Nanobody variants against the lichenan-specific phosphotransferase enzyme IIA component

Our target is the bacterial lichenan-specific phosphotransferase enzyme IIA component: MSPEQIVFTIISHAGNARSYCFEALKHARNGDFDKAKNCISKAGEEIIEAHHVQTELIQKEVQGEKQEISLLLIHAQDHLMNAMLAKDLVEEMIGLYQIVFKGGRIGE

Our starting nanobody, numbered sequentially along its chain, is: QLQLVESGGGLVQAGGSMRLSCAASGSIIRNNMGWHRQAPGKQRELVAAIFPDETLYDDSVKGRFTISRDNTKNTVYLQMNSLKVEDTAVYYCARPSKNPDEPFYWGQGTQVTVSS

All the structures and effects we discuss come from computation, and none has been measured in the laboratory.

We begin with Arg30His/Glu54Arg in the nanobody. Arg30, in CDR1, only grazes target Asn16 and Ser19, while Glu54, in CDR2, hydrogen bonds to target His75 and His79. Predicted binding is far weaker, and the variant has no reliable position on the target. Losing the histidine bonds is a plausible cause, though the mutations cannot be separated. The starting sequence remains our working design.

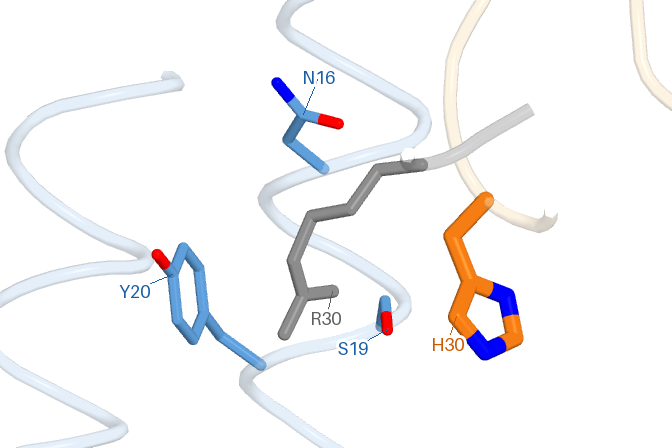
Arg30His near target Asn16, Ser19 and Tyr20, with the old side chain gray, the new one orange and target residues blue. These views use one predicted model apiece and draw its polar contacts as dashes; the text counts only contacts that most of the models share.

Next is Asn32Tyr, in CDR1. The asparagine rests on target Ser12 and hydrogen bonds to its backbone and to target Asn16. This mutation is predicted to be strongly deleterious, and we set it aside. No dependable complex emerges, probably because a bulky ring cannot reproduce those close polar contacts with the helix.

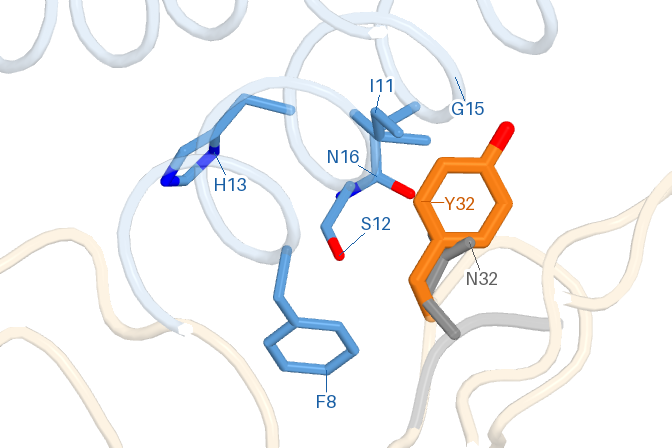
Asn32Tyr beside target Ser12, Gly15 and Asn16.

Now take Gly34Met/Lys98Arg. Gly34, in CDR1, brushes target Phe8. Lys98, in CDR3, forms salt bridges with target Glu45 and Glu46 and lies against Glu49. Predicted affinity decreases sharply, so neither mutation stays. The binding mode becomes uncertain. Since arginine preserves the charge, we might suspect methionine of crowding Phe8, but either could be responsible.

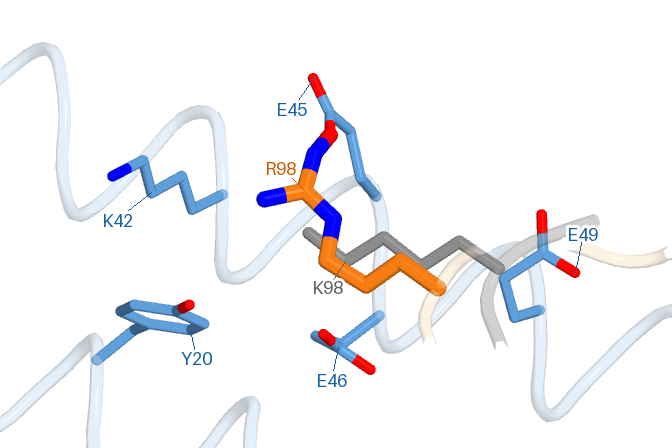
Lys98Arg near target Glu45, Glu46 and Glu49.

Lys98Leu replaces that same lysine, with its salt bridges to the target's acidic patch, by a hydrophobic residue. It is predicted to strengthen binding and gives us a new working design. Leucine lies against target Glu45, Glu46 and Glu49. Exposed salt bridges often gain little over contact with water, so covering the carbon portions of these glutamates may be worth more.

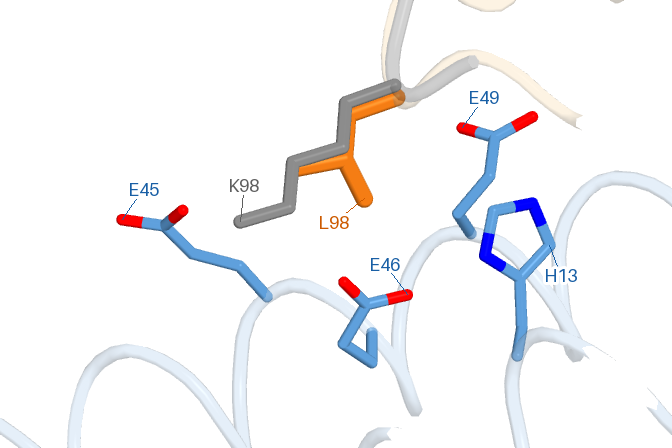
Lys98Leu with target His13, Glu45, Glu46 and Glu49.

On that background comes Pro96Ala. This CDR3 proline nestles among target Phe8, Thr9, Ser12 and His13. Predicted affinity is much lower, and we keep proline. The variant cannot be placed with confidence, suggesting that the ring supplies important contact surface, holds the loop in shape, or both.

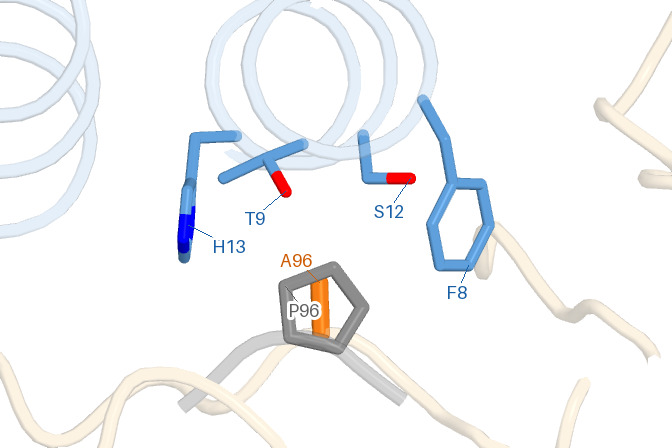
Pro96Ala, overlaid on the working design's pose, with target Phe8, Thr9, Ser12 and His13.

Consider Arg30Asn/Leu98His. At this point Arg30 leans on target Asn16, and Leu98 covers the target's glutamate patch. The pair is predicted to be beneficial, and both enter the working design. Asn30 hydrogen bonds to target Asn16, Ser19 and the Gly15 backbone. His98 hydrogen bonds to target Glu46 while touching Glu49, and nanobody Ile29 gains contact with target Asn16. Better polar pairing at either site could explain the gain.

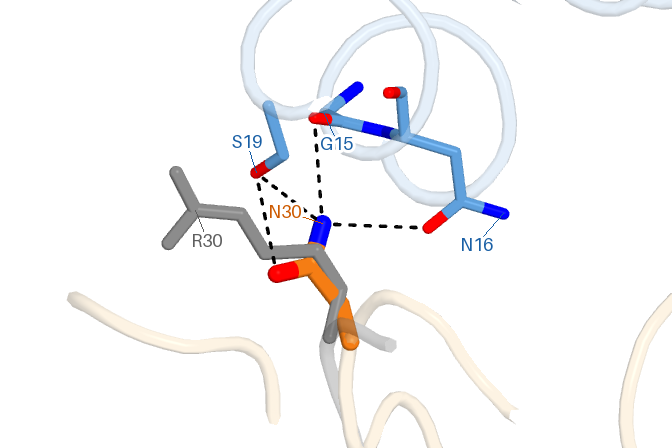
Arg30Asn beside target Gly15, Asn16 and Ser19.

Ile28Ser/Pro96Ala/His98Val changes a CDR1 isoleucine with no lasting target contact, the proline on the target helix, and the histidine bonded to target Glu46. Predicted binding is weaker, so we carry none forward. Ala96 touches only target His13, Val98 touches Glu46 without a hydrogen bond, and nanobody Asn30 loses its bond to target Ser19. The smaller side chains probably cover too little. Why the loss is milder than with Pro96Ala alone is not clear from the contacts.

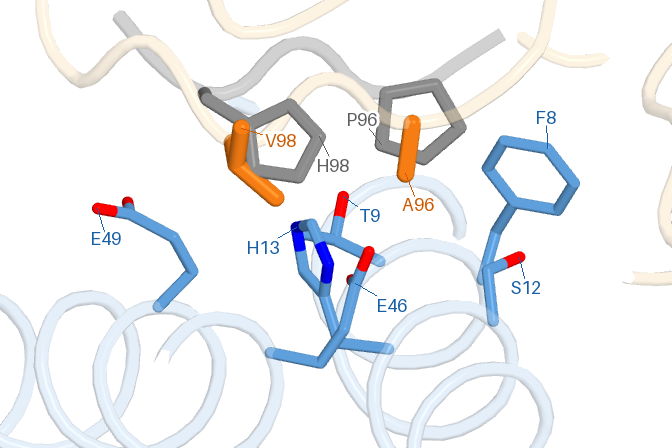
Pro96Ala and His98Val with target Phe8, His13, Glu46 and Glu49.

Met33Ile/Ala49Leu/Ala94Phe alters the nanobody around target Phe8. Ala49, in CDR2, sits against that ring, while Met33 in CDR1 and Ala94 in CDR3 scarcely reach it. The combination is predicted to weaken binding greatly and is dropped. There is no convincing complex to inspect, but the larger residues at 49 and 94 may take up room that the ring needs.

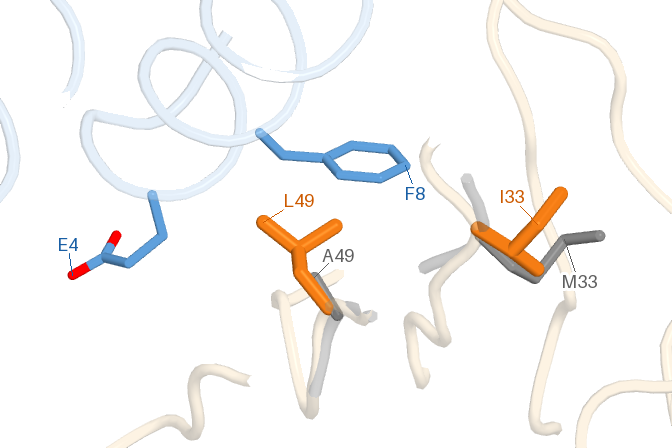
Ala49Leu and Met33Ile, superimposed on the working design's pose, near target Glu4 and Phe8.

Asn30Gly removes the side chain that hydrogen bonds to target Gly15, Asn16 and Ser19. Predicted affinity decreases, and the working design stays as it is. Glycine merely skims Asn16 and Ser19. Nanobody Leu46 gains contact with target Phe8, but apparently this does not repay the lost bonds.

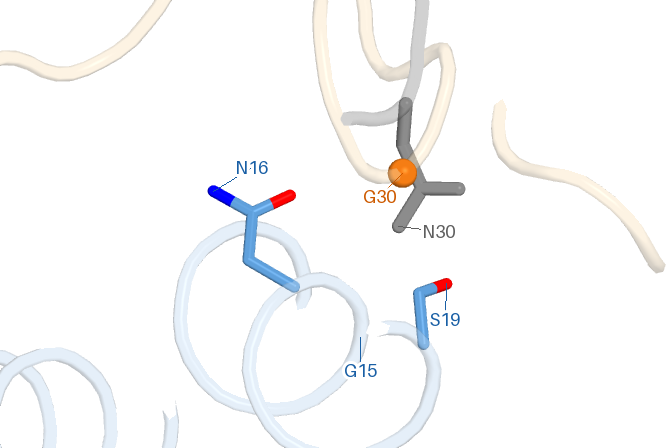
Asn30Gly with target Gly15, Asn16 and Ser19.

In Asn30Ser/Ala94Phe/Pro103Tyr, the same bonded asparagine changes along with the alanine near target Phe8 and a CDR3 proline resting on target Met1. Here predicted binding is much weaker, and we leave the variant behind. Its placement is unreliable. It shares Ala94Phe with an earlier large loss, which raises suspicion of bulk at 94 without isolating it.

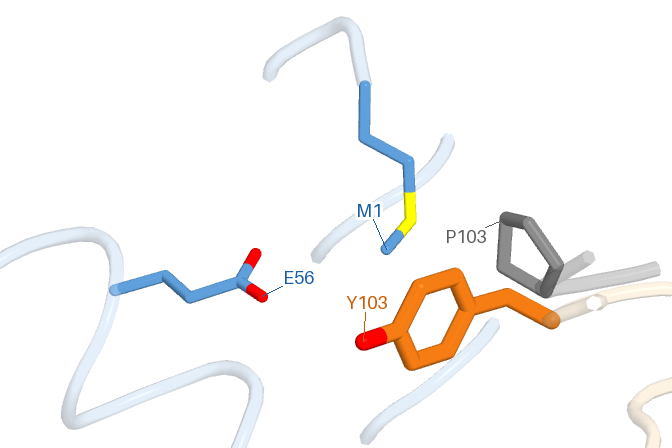
Pro103Tyr, overlaid on the working design's pose, near target Met1 and Glu56.

We turn to Ile29Phe/His98Lys. Ile29, in CDR1, lies across target Asn16, Ser19 and Tyr20, and His98 meets target Glu46 and Glu49. The pair is predicted to be deleterious and is not kept. Phe29 loses the Asn16 contact, while Lys98 restores the salt bridges to target Glu45 and Glu46. This fits the idea that charge pairing at 98 offers little, although phenylalanine may share the blame.

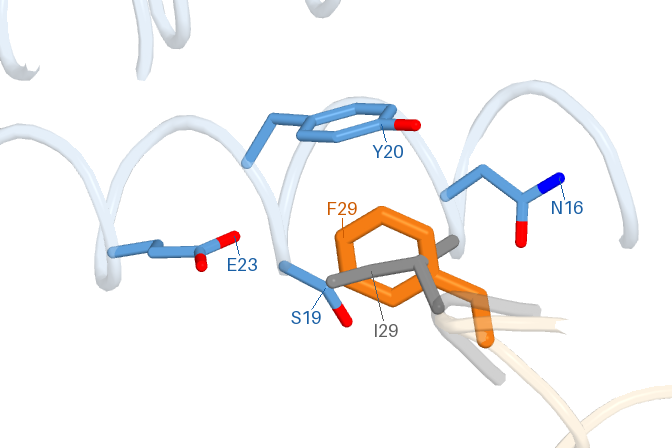
Ile29Phe beside target Asn16, Ser19, Tyr20 and Glu23.

Phe51Leu/Pro96Tyr/His98Met replaces a CDR2 ring that contacts target Phe8, Ile11 and Ser12, the proline on the same helix, and the histidine at target Glu46. Predicted affinity is far lower, leaving the working design unchanged. No trustworthy arrangement is found. Tyrosine may not fit the proline's snug site, but contacts could be lost at any of these positions.

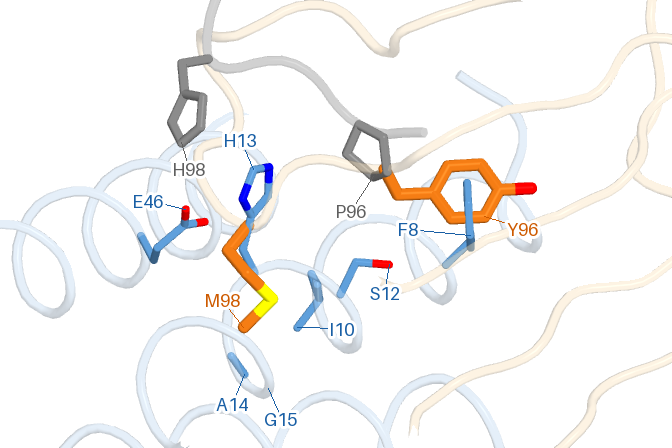
His98Met and Pro96Tyr, laid over the working design's pose, with target Phe8, Ser12, His13 and Glu46.

Ala94Val adds just two methyl groups to a residue that hardly meets target Phe8. It is predicted to weaken binding severely, so alanine stays. The nanobody no longer has a well-defined place on the target. So faint a contact does not explain this directly; perhaps a branched side chain disturbs the base of CDR3 or the space around Phe8.

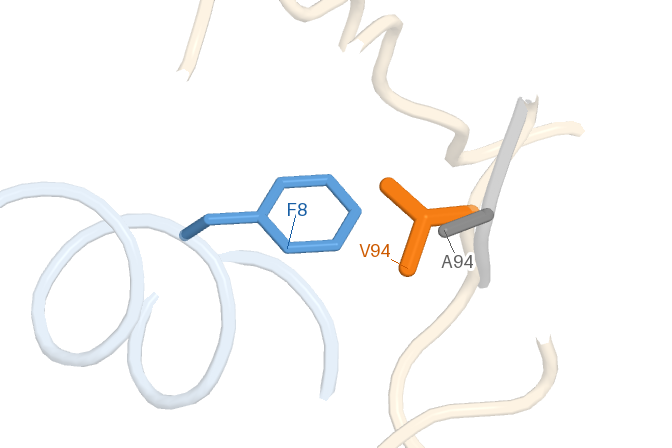
Ala94Val next to target Phe8.

Asn32Tyr/Gly34Ile/His98Arg changes the asparagine bonded to target Ser12 and Asn16, the glycine beside target Phe8, and the histidine bonded to target Glu46. Predicted affinity decreases steeply, and all three are discarded. The complex is too uncertain to read. Asn32Tyr had a similar effect alone and may be sufficient here.

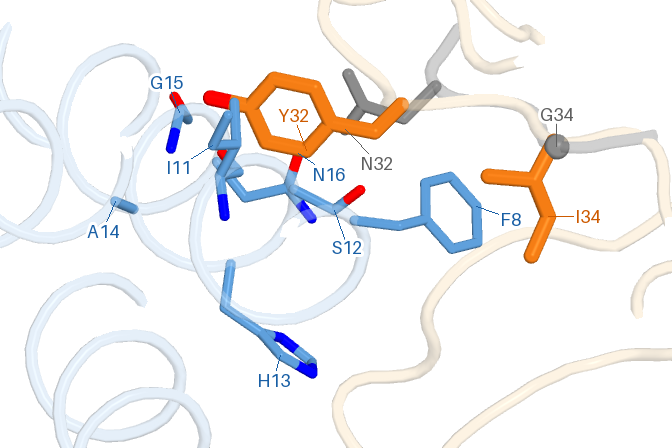
Asn32Tyr and Gly34Ile, superimposed on the working design's pose, with target Phe8, Ser12 and Asn16.

Now consider Asn30Gly/Pro100Arg. Asn30 bonds to target Gly15, Asn16 and Ser19, whereas Pro100, in CDR3, has no consistent partner. Predicted binding is stronger, and this becomes the working design. Arg100 forms a salt bridge with target Glu49 and lies against His52. Gly30 makes only glancing contact, but nanobody Asn32 adds a bond to target Ser12, and nanobody Leu46 reaches target Phe8. Because Asn30Gly alone was unfavorable, the arginine probably drives the gain.

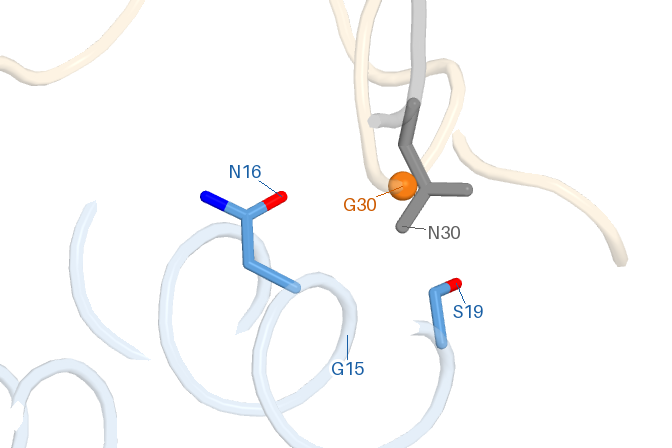
Asn30Gly facing target Gly15, Asn16 and Ser19.

Met33Leu/Ala94Ser/His98Tyr changes two residues at the fringe of target Phe8, plus the histidine on target Glu46 and Glu49. Predicted affinity increases, and all three join the working design. Leu33 and Ser94 still only brush Phe8. Tyr98 retains the histidine's contacts, including the Glu46 hydrogen bond, and extends to target His13, while nanobody Arg95 gains a bond to target Asn16. The larger ring is an attractive explanation, but the other mutations could contribute by adjusting the loops.

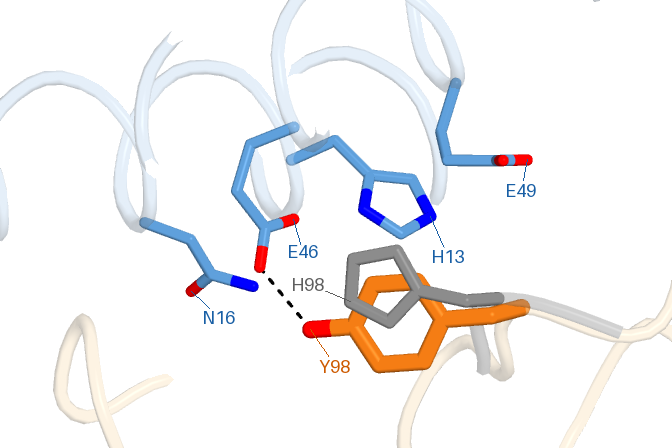
His98Tyr among target His13, Asn16, Glu46 and Glu49.

Arg95His/Arg100His replaces two CDR3 arginines. Arg95 hydrogen bonds to target Asn16, and Arg100 pairs with target Glu49 and now also hydrogen bonds to His52. Predicted affinity is lower, so both arginines stay. His95 loses the Asn16 bond, and His100 hydrogen bonds to Glu49 and His52 but lacks the salt bridge. The backbones of nanobody Ile29 and Gly30 gain bonds to target Ser19 and Asn16, respectively, apparently without making up for arginine's reach and charge.

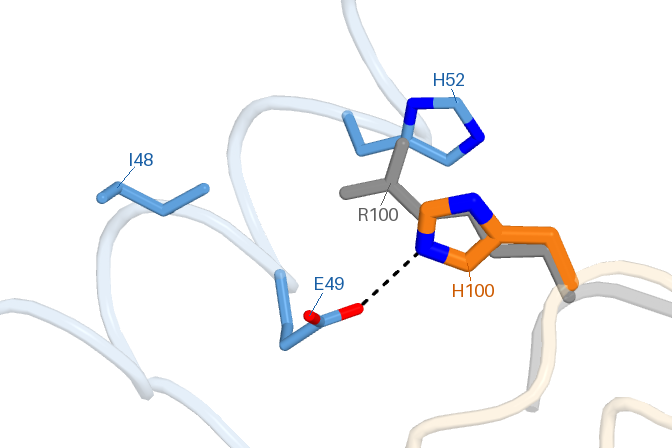
Arg100His near target Ile48, Glu49 and His52.

The best design overall carries Arg30Gly/Met33Leu/Ala94Ser/Lys98Tyr/Pro100Arg. Its predicted binding is far stronger than that of the start, and its interface is modelled with confidence. Its sequence is: QLQLVESGGGLVQAGGSMRLSCAASGSIIGNNLGWHRQAPGKQRELVAAIFPDETLYDDSVKGRFTISRDNTKNTVYLQMNSLKVEDTAVYYCSRPSYNRDEPFYWGQGTQVTVSS

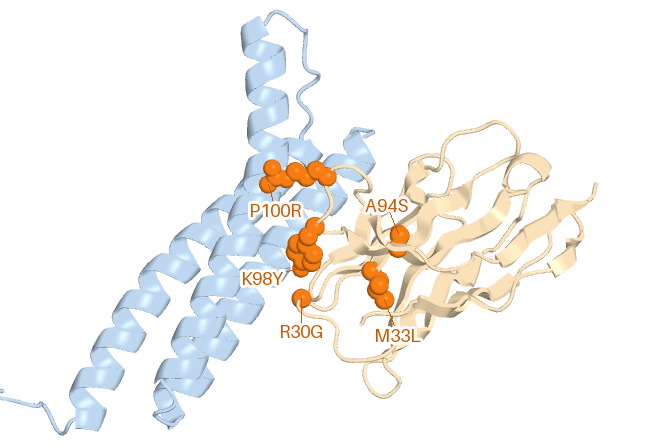
The whole final complex, with the target pale blue, the nanobody pale orange and side chains that differ from the start as orange spheres.

So what does this target want? The predictions favor a close-fitting, largely hydrophobic surface around target Phe8, supplied by nanobody His36, Leu46, Ala49, Phe51, Pro96 and Phe104. They favor keeping proline at 96 and the compact, polar Asn32 against target Ser12 and Asn16. Nanobody Ile29 covers target Ser19 and Tyr20, nanobody Glu54 bonds to target His75 and His79, and nanobody Arg95 reaches target Asn16, although none of these was changed alone.

At the target's acidic patch, the predictions favor an uncharged residue at nanobody position 98 that covers surface and can hydrogen bond, such as tyrosine, with arginine at 100 to reach target Glu49 and His52. At nanobody position 30, asparagine is preferred to glycine in the direct comparison, even though the best design has glycine. The predictions argue against tyrosine at 32, alanine at 96, and branched or bulky residues at 94, where alanine and serine are accommodated. More tentatively, they also favor keeping positions 34 and 49 small, leaving room for the target's Phe8.